# A nanobody against 2-aminomuconate deaminase

A phenylalanine on a short strand of 2-aminomuconate deaminase offers a broad, nonpolar ring to an approaching binder. Valine and isoleucine lie on the neighbouring strand, with polar loops nearby. Our binder for this site is a nanobody. All structures and outcomes here come from a structural model, so they are plausible predictions that no experiment has checked.

Target sequence: MSVNGQAVILNDRAQALAAYPHARIAGGLIFVSGVSSRNPDNSYEGVTILPDGQFQTDIRAQTRAVLNNIDAILRKAGASLKHVVDLTVFLVDMKDYAAFNEVYNTFFDAETGPSRTTVAVAQLPAKPIVIEIKATALAP

Starting nanobody: QVQLVETGGGLVQPGGSLRLSCTASGFTFDVFLMTWYRQAPGKQRELVAVIDSEFGGTNYTDSVRGRFTISRDNTKNMVYLQMNSLKPEDTAVYYCNVAAVGSWGQGTQVTVSS

This is the structural model for those sequences.
């Protein structure tokens, strides 16, 4: 354990491309690193390459994958999505807001769900990614 | 059509170096992660190194960390694997891959032997 708490590292999830863990446990909280739809084989859920070499994105598929990935990381730490107290949602296009919410609302409800901020950003670290979520949860 | 062509393999003595190249076409190269895998006889393919797009990062399997370096040139649609301090255990067919499409190259043989 380092001076800033305990790292959570999963071998069966997409590996970090820089020096950070999947999550950090400190102060009774779990700070999940920003999560995209990237798979362990470095493909992205919700991304399709078309026959002409261009690509399409699917915000609903990416949202579902992001929330499932957060849940998997939390379960490694003995928690789940039920323990999430705060989410920051980064979209690359606010036109996706309604479709994002349709999927989001299948995972949470207002009485037990986390606080939330949603913003649009100019770019995420990978161009095929249309959503990334930063989550903070209670440690069990 | 997505195509990936690996070159640069060969026979090298332990402690030697090789540089592998992969030429990519048929997709928006500079957008996607590129990966090197390897497969030794009778073994499953294993990830060796990954490199994200221009602003991403790299990662390596533990057995090659510090010895191998992945890089890319988006102007030439190429990805490279510089392999230093080669060991007999590095003997394998090396493949580049763009997992977003599920495409593989033909592979290039690397043999490390006395």
């Amino acid at each position: 354990m380092s001076v800033n708490g305990q790292a959570v590292i999963l071998n069966d999830r997409a590996q970090a491309l820089a020096a950070y863990p999947h999550a950090r446990i400190a102060g009774g909280l779990i700070f999940v690193s920003g999560v995209s739809s990237r798979n362990p084989d470095n493909s992205y859920e919700g991304v399709t390459i078309l026959p002409d070499g261009q690509f399409q994105t699917d915000i609903r598929a990416q949202t579902r994958a992001v929330l499932n990935n957060i849940d998997a990381i939390l379960r490694k730490a003995g928690a789940s999505l039920k323990h999430v107290v705060d989410l920051t949602v980064f979209l690359v296009d606010m036109k996706d807001y309604a479709a994002f919410n349709e999927v989001y609302n299948t995972f949470f409800d207002a009485e037990t769900g986390p606080s939330r901020t949603t913003v649009a950003v100019a770019q995420l670290p990978a161009k095929p990614i249309v959503i990334e979520i930063k989550a903070t949860a209670l440690a069990p | 059509q997505v195509q990936l062509v690996e070159t640069g393999g060969g026979l090298v003595q332990p402690g030697g170096s090789l540089r592998l190249s992969c030429t990519a076409s048929g997709f928006t190269f500079d957008v996607f992660l590129m990966t090197w895998y390897r497969q030794a006889p009778g073994k499953q393919r294993e990830l060796v190194a990954v490199i994200d797009s221009e602003f991403g990062g790299t990662n390596y399997t533990d057995s090659v960390r510090g010895r191998f370096t992945i890089s890319r040139d988006n102007t030439k649609n190429m990805v490279y694997l510089q392999m230093n301090s080669l060991k007999p255990e590095d003997t394998a067919v090396y493949y580049c891959n763009v997992a977003a499409v599920g495409s593989w190259g033909q592979g290039t043989q690397v043999t490390v032997s006395s």

Residues are numbered sequentially along each chain, rather than by an antibody scheme. Each mutant is compared with the template, meaning the best design so far, and every swap is made in the binder.

## The binder's loops and the target's strands

With F32→M in place, the binder is predicted to underperform the template. In CDR1, the F32 ring rests against target V47, I49, F55 and P128, whereas methionine only grazes I49 and P128. Binder L33 also loses target Y44, though binder S53 gains a hydrogen bond to the backbone of target P125. A thin, flexible chain probably cannot fill this nonpolar patch as a flat ring does.

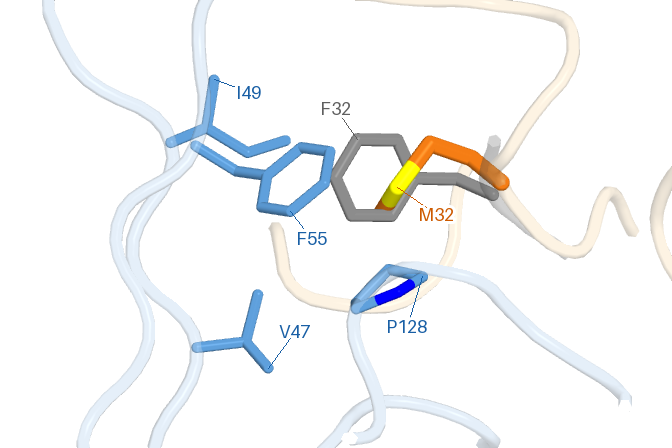
F32→M with target V47, I49, F55 and P128, showing the old side chain in gray, the new one in orange and target residues in blue. Dashes in these pictures mark polar contacts in a single prediction; a bond that most other predictions lack is treated as absent in the text.

Our model suggests that G26→Q hinders recognition of the target. This CDR1 glycine just brushes target G53, and glutamine brushes target P51 and D52 instead. Binder F27 gains contact with target G53, but binder T28 loses its hydrogen bonds to that residue's backbone, and binder F32 loses target V47. Glycine allows backbone angles that other residues resist, so replacing it may reshape the loop.

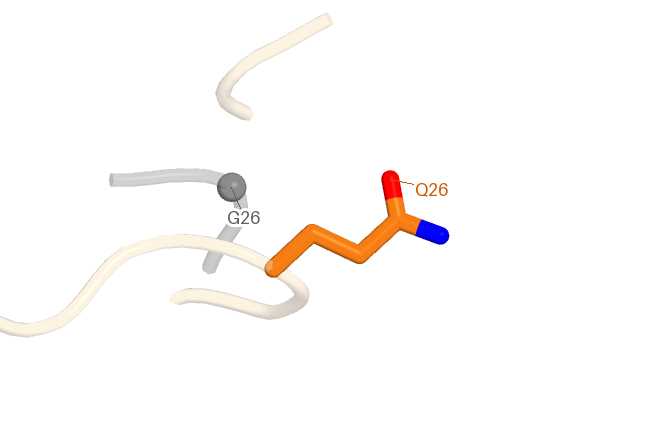
G26→Q, with no target residue near enough to draw.

In the presence of V101→I, predicted binding appears diminished. Both side chains reach from CDR3 to target I49. Elsewhere, binder F55 picks up target Q123, while binder F32 and L33 lose target V47 and Y44, respectively. The extra carbon may nudge the binder out of its seat.

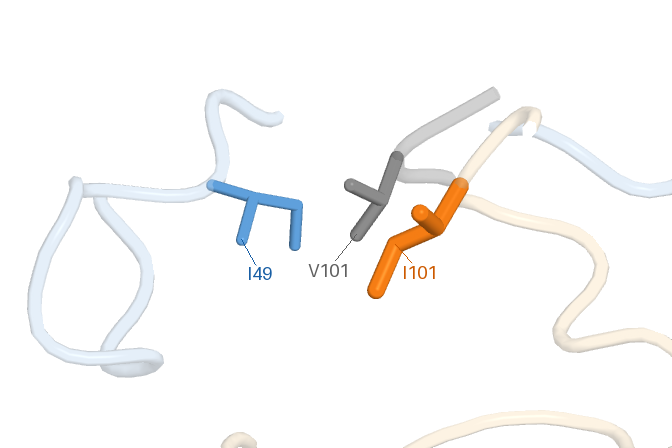
V101→I beside target I49.

## Along the loop around target N42

L33→R makes predicted binding much weaker. The CDR1 leucine lies against target R38, N42 and Y44, and with arginine the model finds no reliable placement for the binder. A long, positively charged side chain is plausibly unwelcome so close to the target's own arginine.

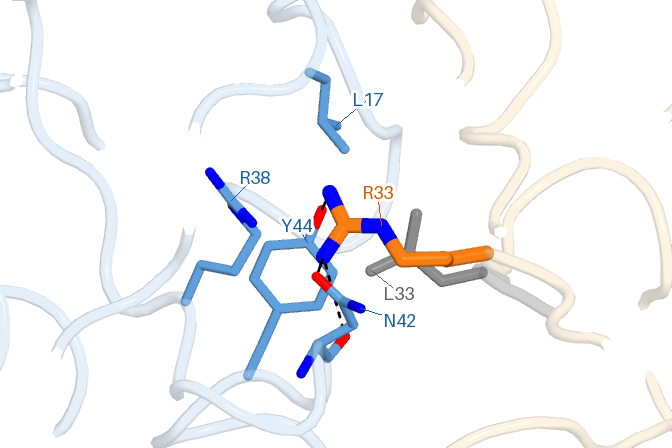
L33→R with target L17, R38, N42 and Y44.

A99→H is likely an improvement. The small CDR3 alanine touches target N42 and S43. Histidine gives up N42 but lies along target S43, Y44, V47 and I49, and hydrogen-bonds to the backbones of Y44 and V47. Binder Q1 also gains a backbone hydrogen bond with target P51, while binder V101 leaves target I49. Imidazole combines a flat face with polar nitrogens, which seems to suit a spot where nonpolar side chains meet available backbone groups. This mutant becomes the template.

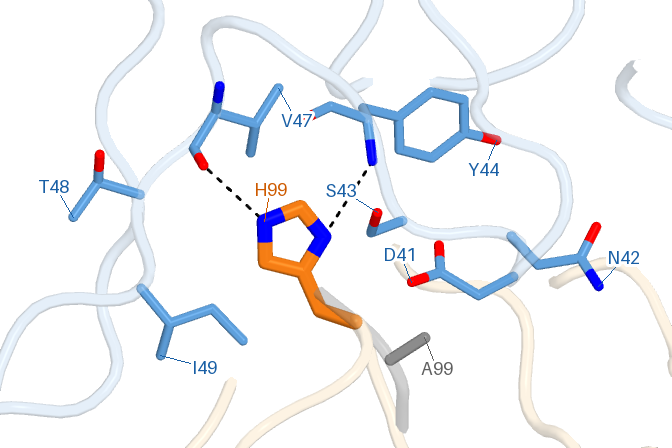
A99→H with target D41, N42, S43, Y44, V47, T48 and I49.

Trying L33→R again, now alongside H99, is predicted to leave a far looser hold on the target. Leucine contacts target N42 and Y44 in this template, and arginine once more yields no trustworthy complex. The same result in both backgrounds suggests that the difficulty is local to position 33.

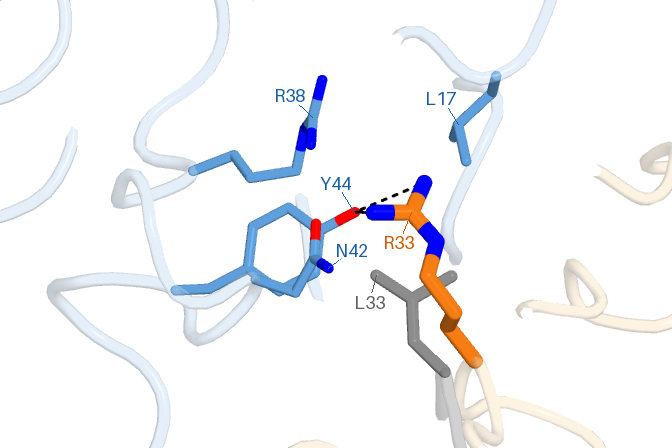
L33→R in the H99 template, with target L17, R38, N42 and Y44.

With G26→D in place, the binder is expected to fall far short of the template. Glycine makes only glancing contact with target G53, and the aspartate mutant has no dependable pose to inspect. Lost backbone freedom could again be responsible, perhaps compounded by a negative charge near target D52.

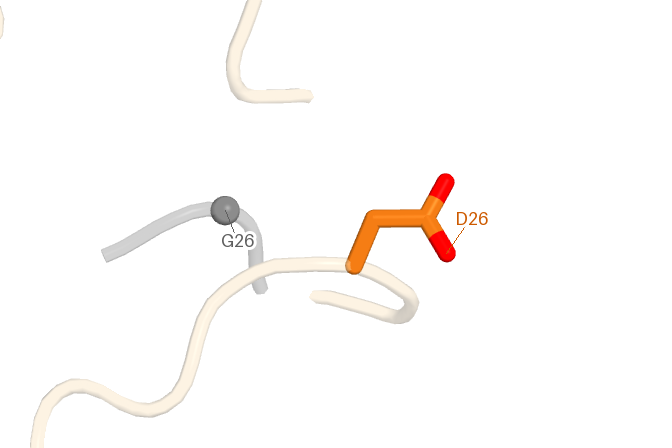
G26→D laid onto the template's pose, with no target residue near enough to draw.

The model suggests that T35→S hinders recognition. Threonine, at the end of CDR1, sits against target N42. Serine forms a hydrogen bond to that residue, but binder H99 loses contact with target I49. A new hydrogen bond need not be a net gain, and here it may not repay the space left by the missing methyl group.

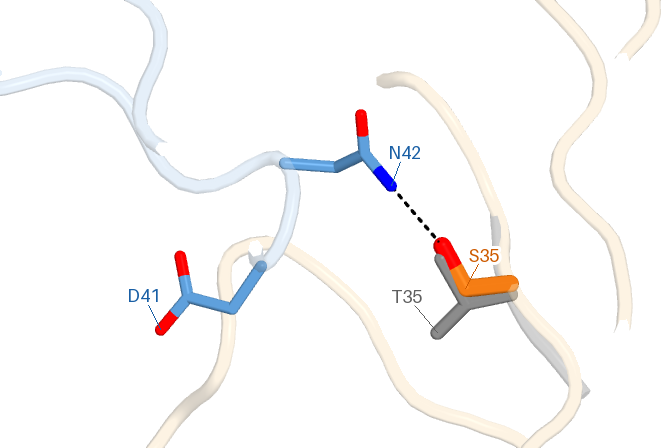
T35→S with target D41 and N42.

## Around target F55 and the rim of the site

In the presence of T28→L and G102→A together, predicted binding appears enhanced. Leucine keeps the CDR1 backbone hydrogen bond with target G53 and adds nonpolar contact with the ring of target F55. Position 102, in CDR3, has no lasting target contact as either glycine or alanine. The leucine offers the more visible explanation, but alanine might stiffen its loop, and neither swap is tested alone. Both are carried into the template.

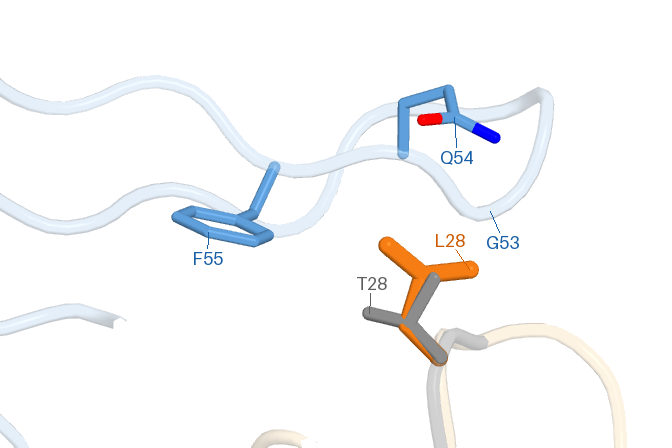
T28→L with target G53, Q54 and F55.

V101→T makes no appreciable difference to predicted binding. Valine has no persistent target contact in this template, and neither does the similarly shaped threonine. Binder F55 gains contact with target P125, without evident benefit. Position 101 seems able to accept a hydroxyl when its size stays the same, and the template keeps valine.

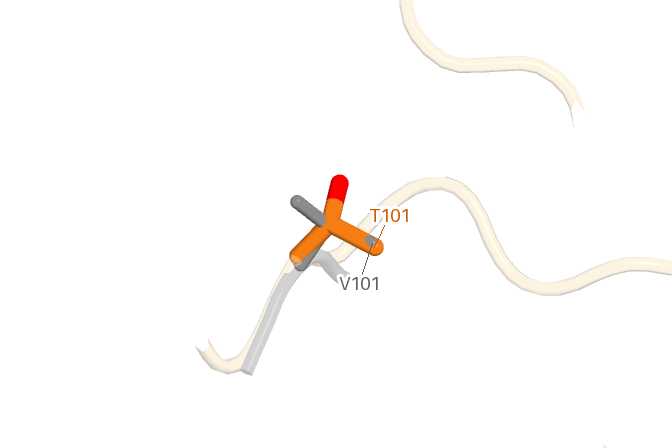
V101→T, with no target residue near enough to draw.

V31→T is likely a wash. The CDR1 valine meets target F55, K127 and P128, and threonine retains F55 and P128, while binder F55 again reaches target P125. The shared branched shape may matter more here than strict hydrophobicity. Valine stays.

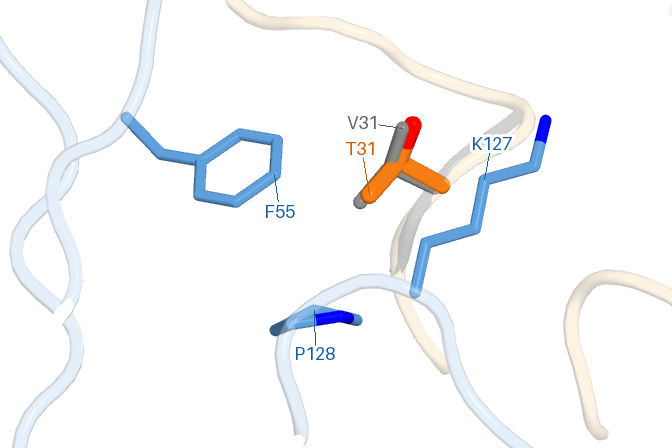
V31→T with target F55, K127 and P128.

The swap G26→N gives a much looser hold in the model. Glycine skims target I49 and G53, while asparagine skims target P51, D52 and G53. Binder L28 loses its backbone hydrogen bond with target G53. Farther off, binder V50 replaces binder D52 against target L17, and binder F55 gains target P125. Asparagine and glutamine are neutral, so charge cannot be the common problem at position 26. A need for glycine's small size or flexibility fits all three replacements.

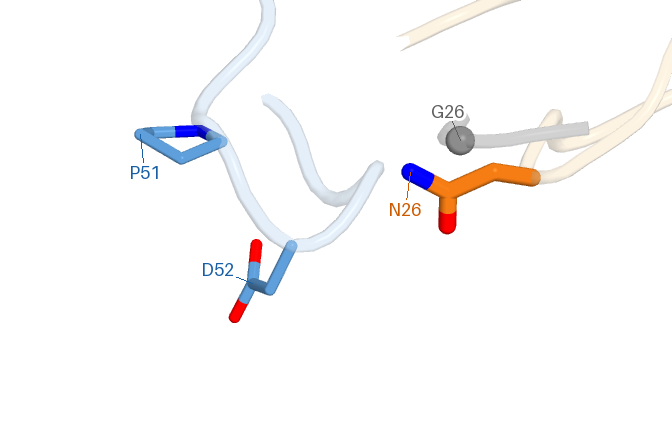
G26→N with target P51 and D52.

## CDR1 and CDR2 across the site

With F27→M and N59→M in place, the binder is predicted to do far worse than the template. F27 in CDR1 normally covers target I49, and N59 in CDR2 hydrogen-bonds to the backbone of target A16. The mutant cannot be placed with confidence. It gives up both an aromatic ring and a hydrogen-bonding amide, and either loss could be responsible.

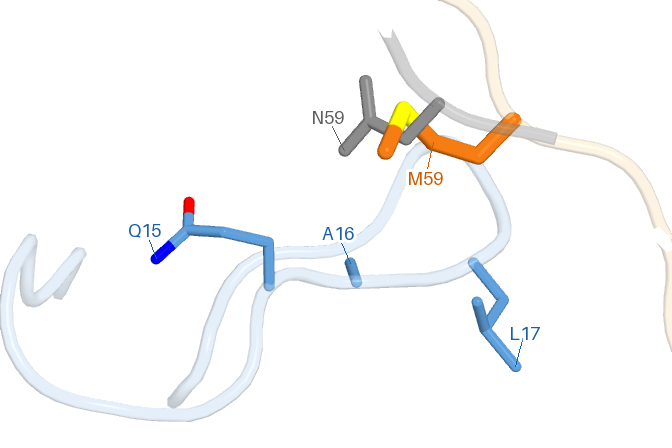
N59→M with target Q15, A16 and L17.

Our model suggests that L28→Q with T58→Y leaves recognition about the same. Glutamine preserves both the backbone hydrogen bond with target G53 and the contact with target F55, so that contact does not require leucine. In CDR2, T58 has only a slight contact with target L17, whereas Y58 forms a backbone-to-backbone hydrogen bond with it. Binder D52 loses target L17, and binder F55 gains target P125. The swaps could each be neutral or could offset one another, and neither is kept.

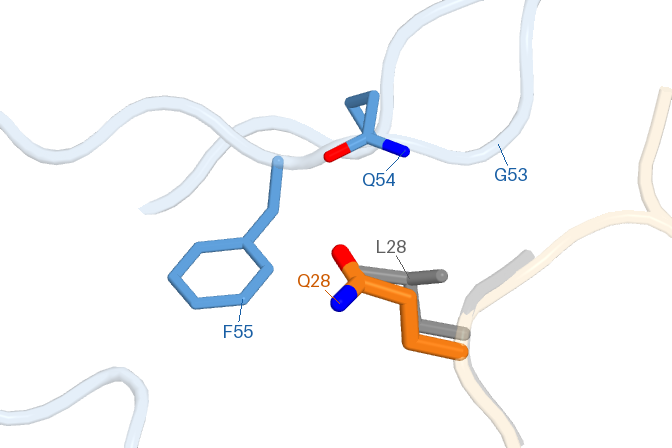
L28→Q with target G53, Q54 and F55.

In the presence of F27→E and N59→M, predicted binding appears sharply diminished, and no convincing pose emerges. Glutamate would bring a charge to where the ring meets nonpolar target I49, while methionine cannot make asparagine's side-chain hydrogen bond to the backbone of target A16. Since both mutants at position 27 also carry N59→M, we cannot tell which position is the sensitive one.

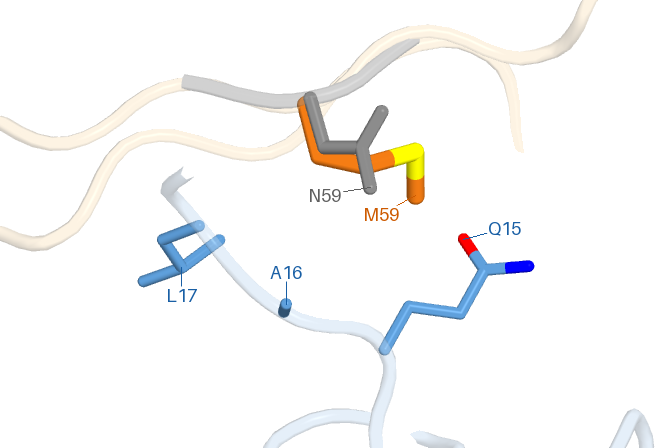
N59→M laid onto the template's pose, with target Q15, A16 and L17.

## Position 35 and target N42

T35→N makes predicted binding stronger. Threonine's simple contact with target N42 becomes a hydrogen bond. Serine also makes such a bond yet fares worse than threonine, so the bond alone does not explain the result. The larger amide may reach its partner with better geometry, and binder H99 keeps the contact with target I49 that it loses with serine. This swap is kept.

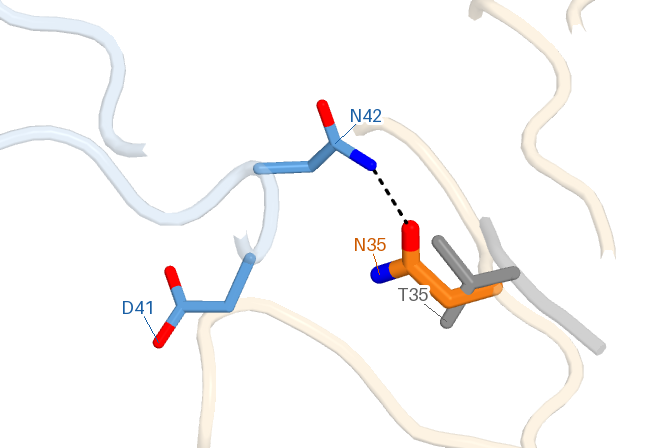
T35→N with target D41 and N42.

## The whole interface

That mutant is the best design overall. It carries T28→L, T35→N, A99→H and G102→A, has a confidently modelled interface, and is predicted to bind far better than the starting nanobody.

Final nanobody: QVQLVETGGGLVQPGGSLRLSCTASGFLFDVFLMNWYRQAPGKQRELVAVIDSEFGGTNYTDSVRGRFTISRDNTKNMVYLQMNSLKPEDTAVYYCNVHAVASWGQGTQVTVSS

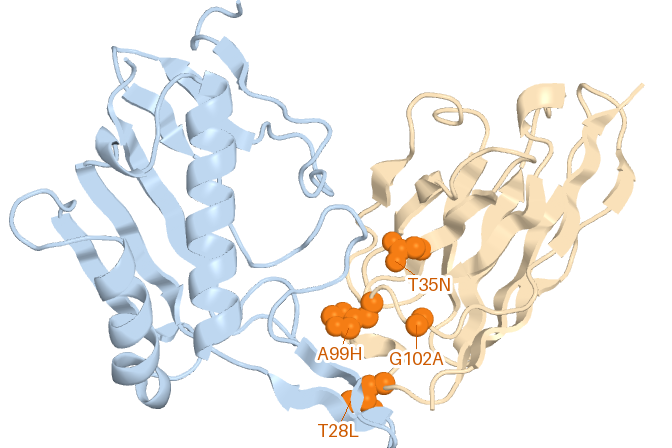
The final complex, with the target in pale blue, the binder in pale orange and the side chains that differ from the start as orange spheres.

The predictions favor a binder that covers the target's nonpolar patch with rings and hydrogen-bonds to the backbone around it. Binder F32 spans target V47, I49, F55 and P128, with binder F27 also against I49. Histidine at binder position 99 adds both surface contact and bonds to the backbones of target Y44 and V47. Beside target F55, binder position 31 accepts valine or threonine, while position 28 can present leucine or glutamine and keep its backbone bond to target G53.

Around target N42, the model prefers leucine at binder position 33 and asparagine at 35, with binder V50 also in contact. Hydrogen bonds from binder Q1, Y37 and N59 to the backbones of target P51, D41 and A16, respectively, complete the interface.

The predictions argue against replacing binder G26, or using methionine at 32, arginine at 33 or serine at 35. They also disfavor changing F27 and N59 together, and isoleucine at 101, at least in the starting design.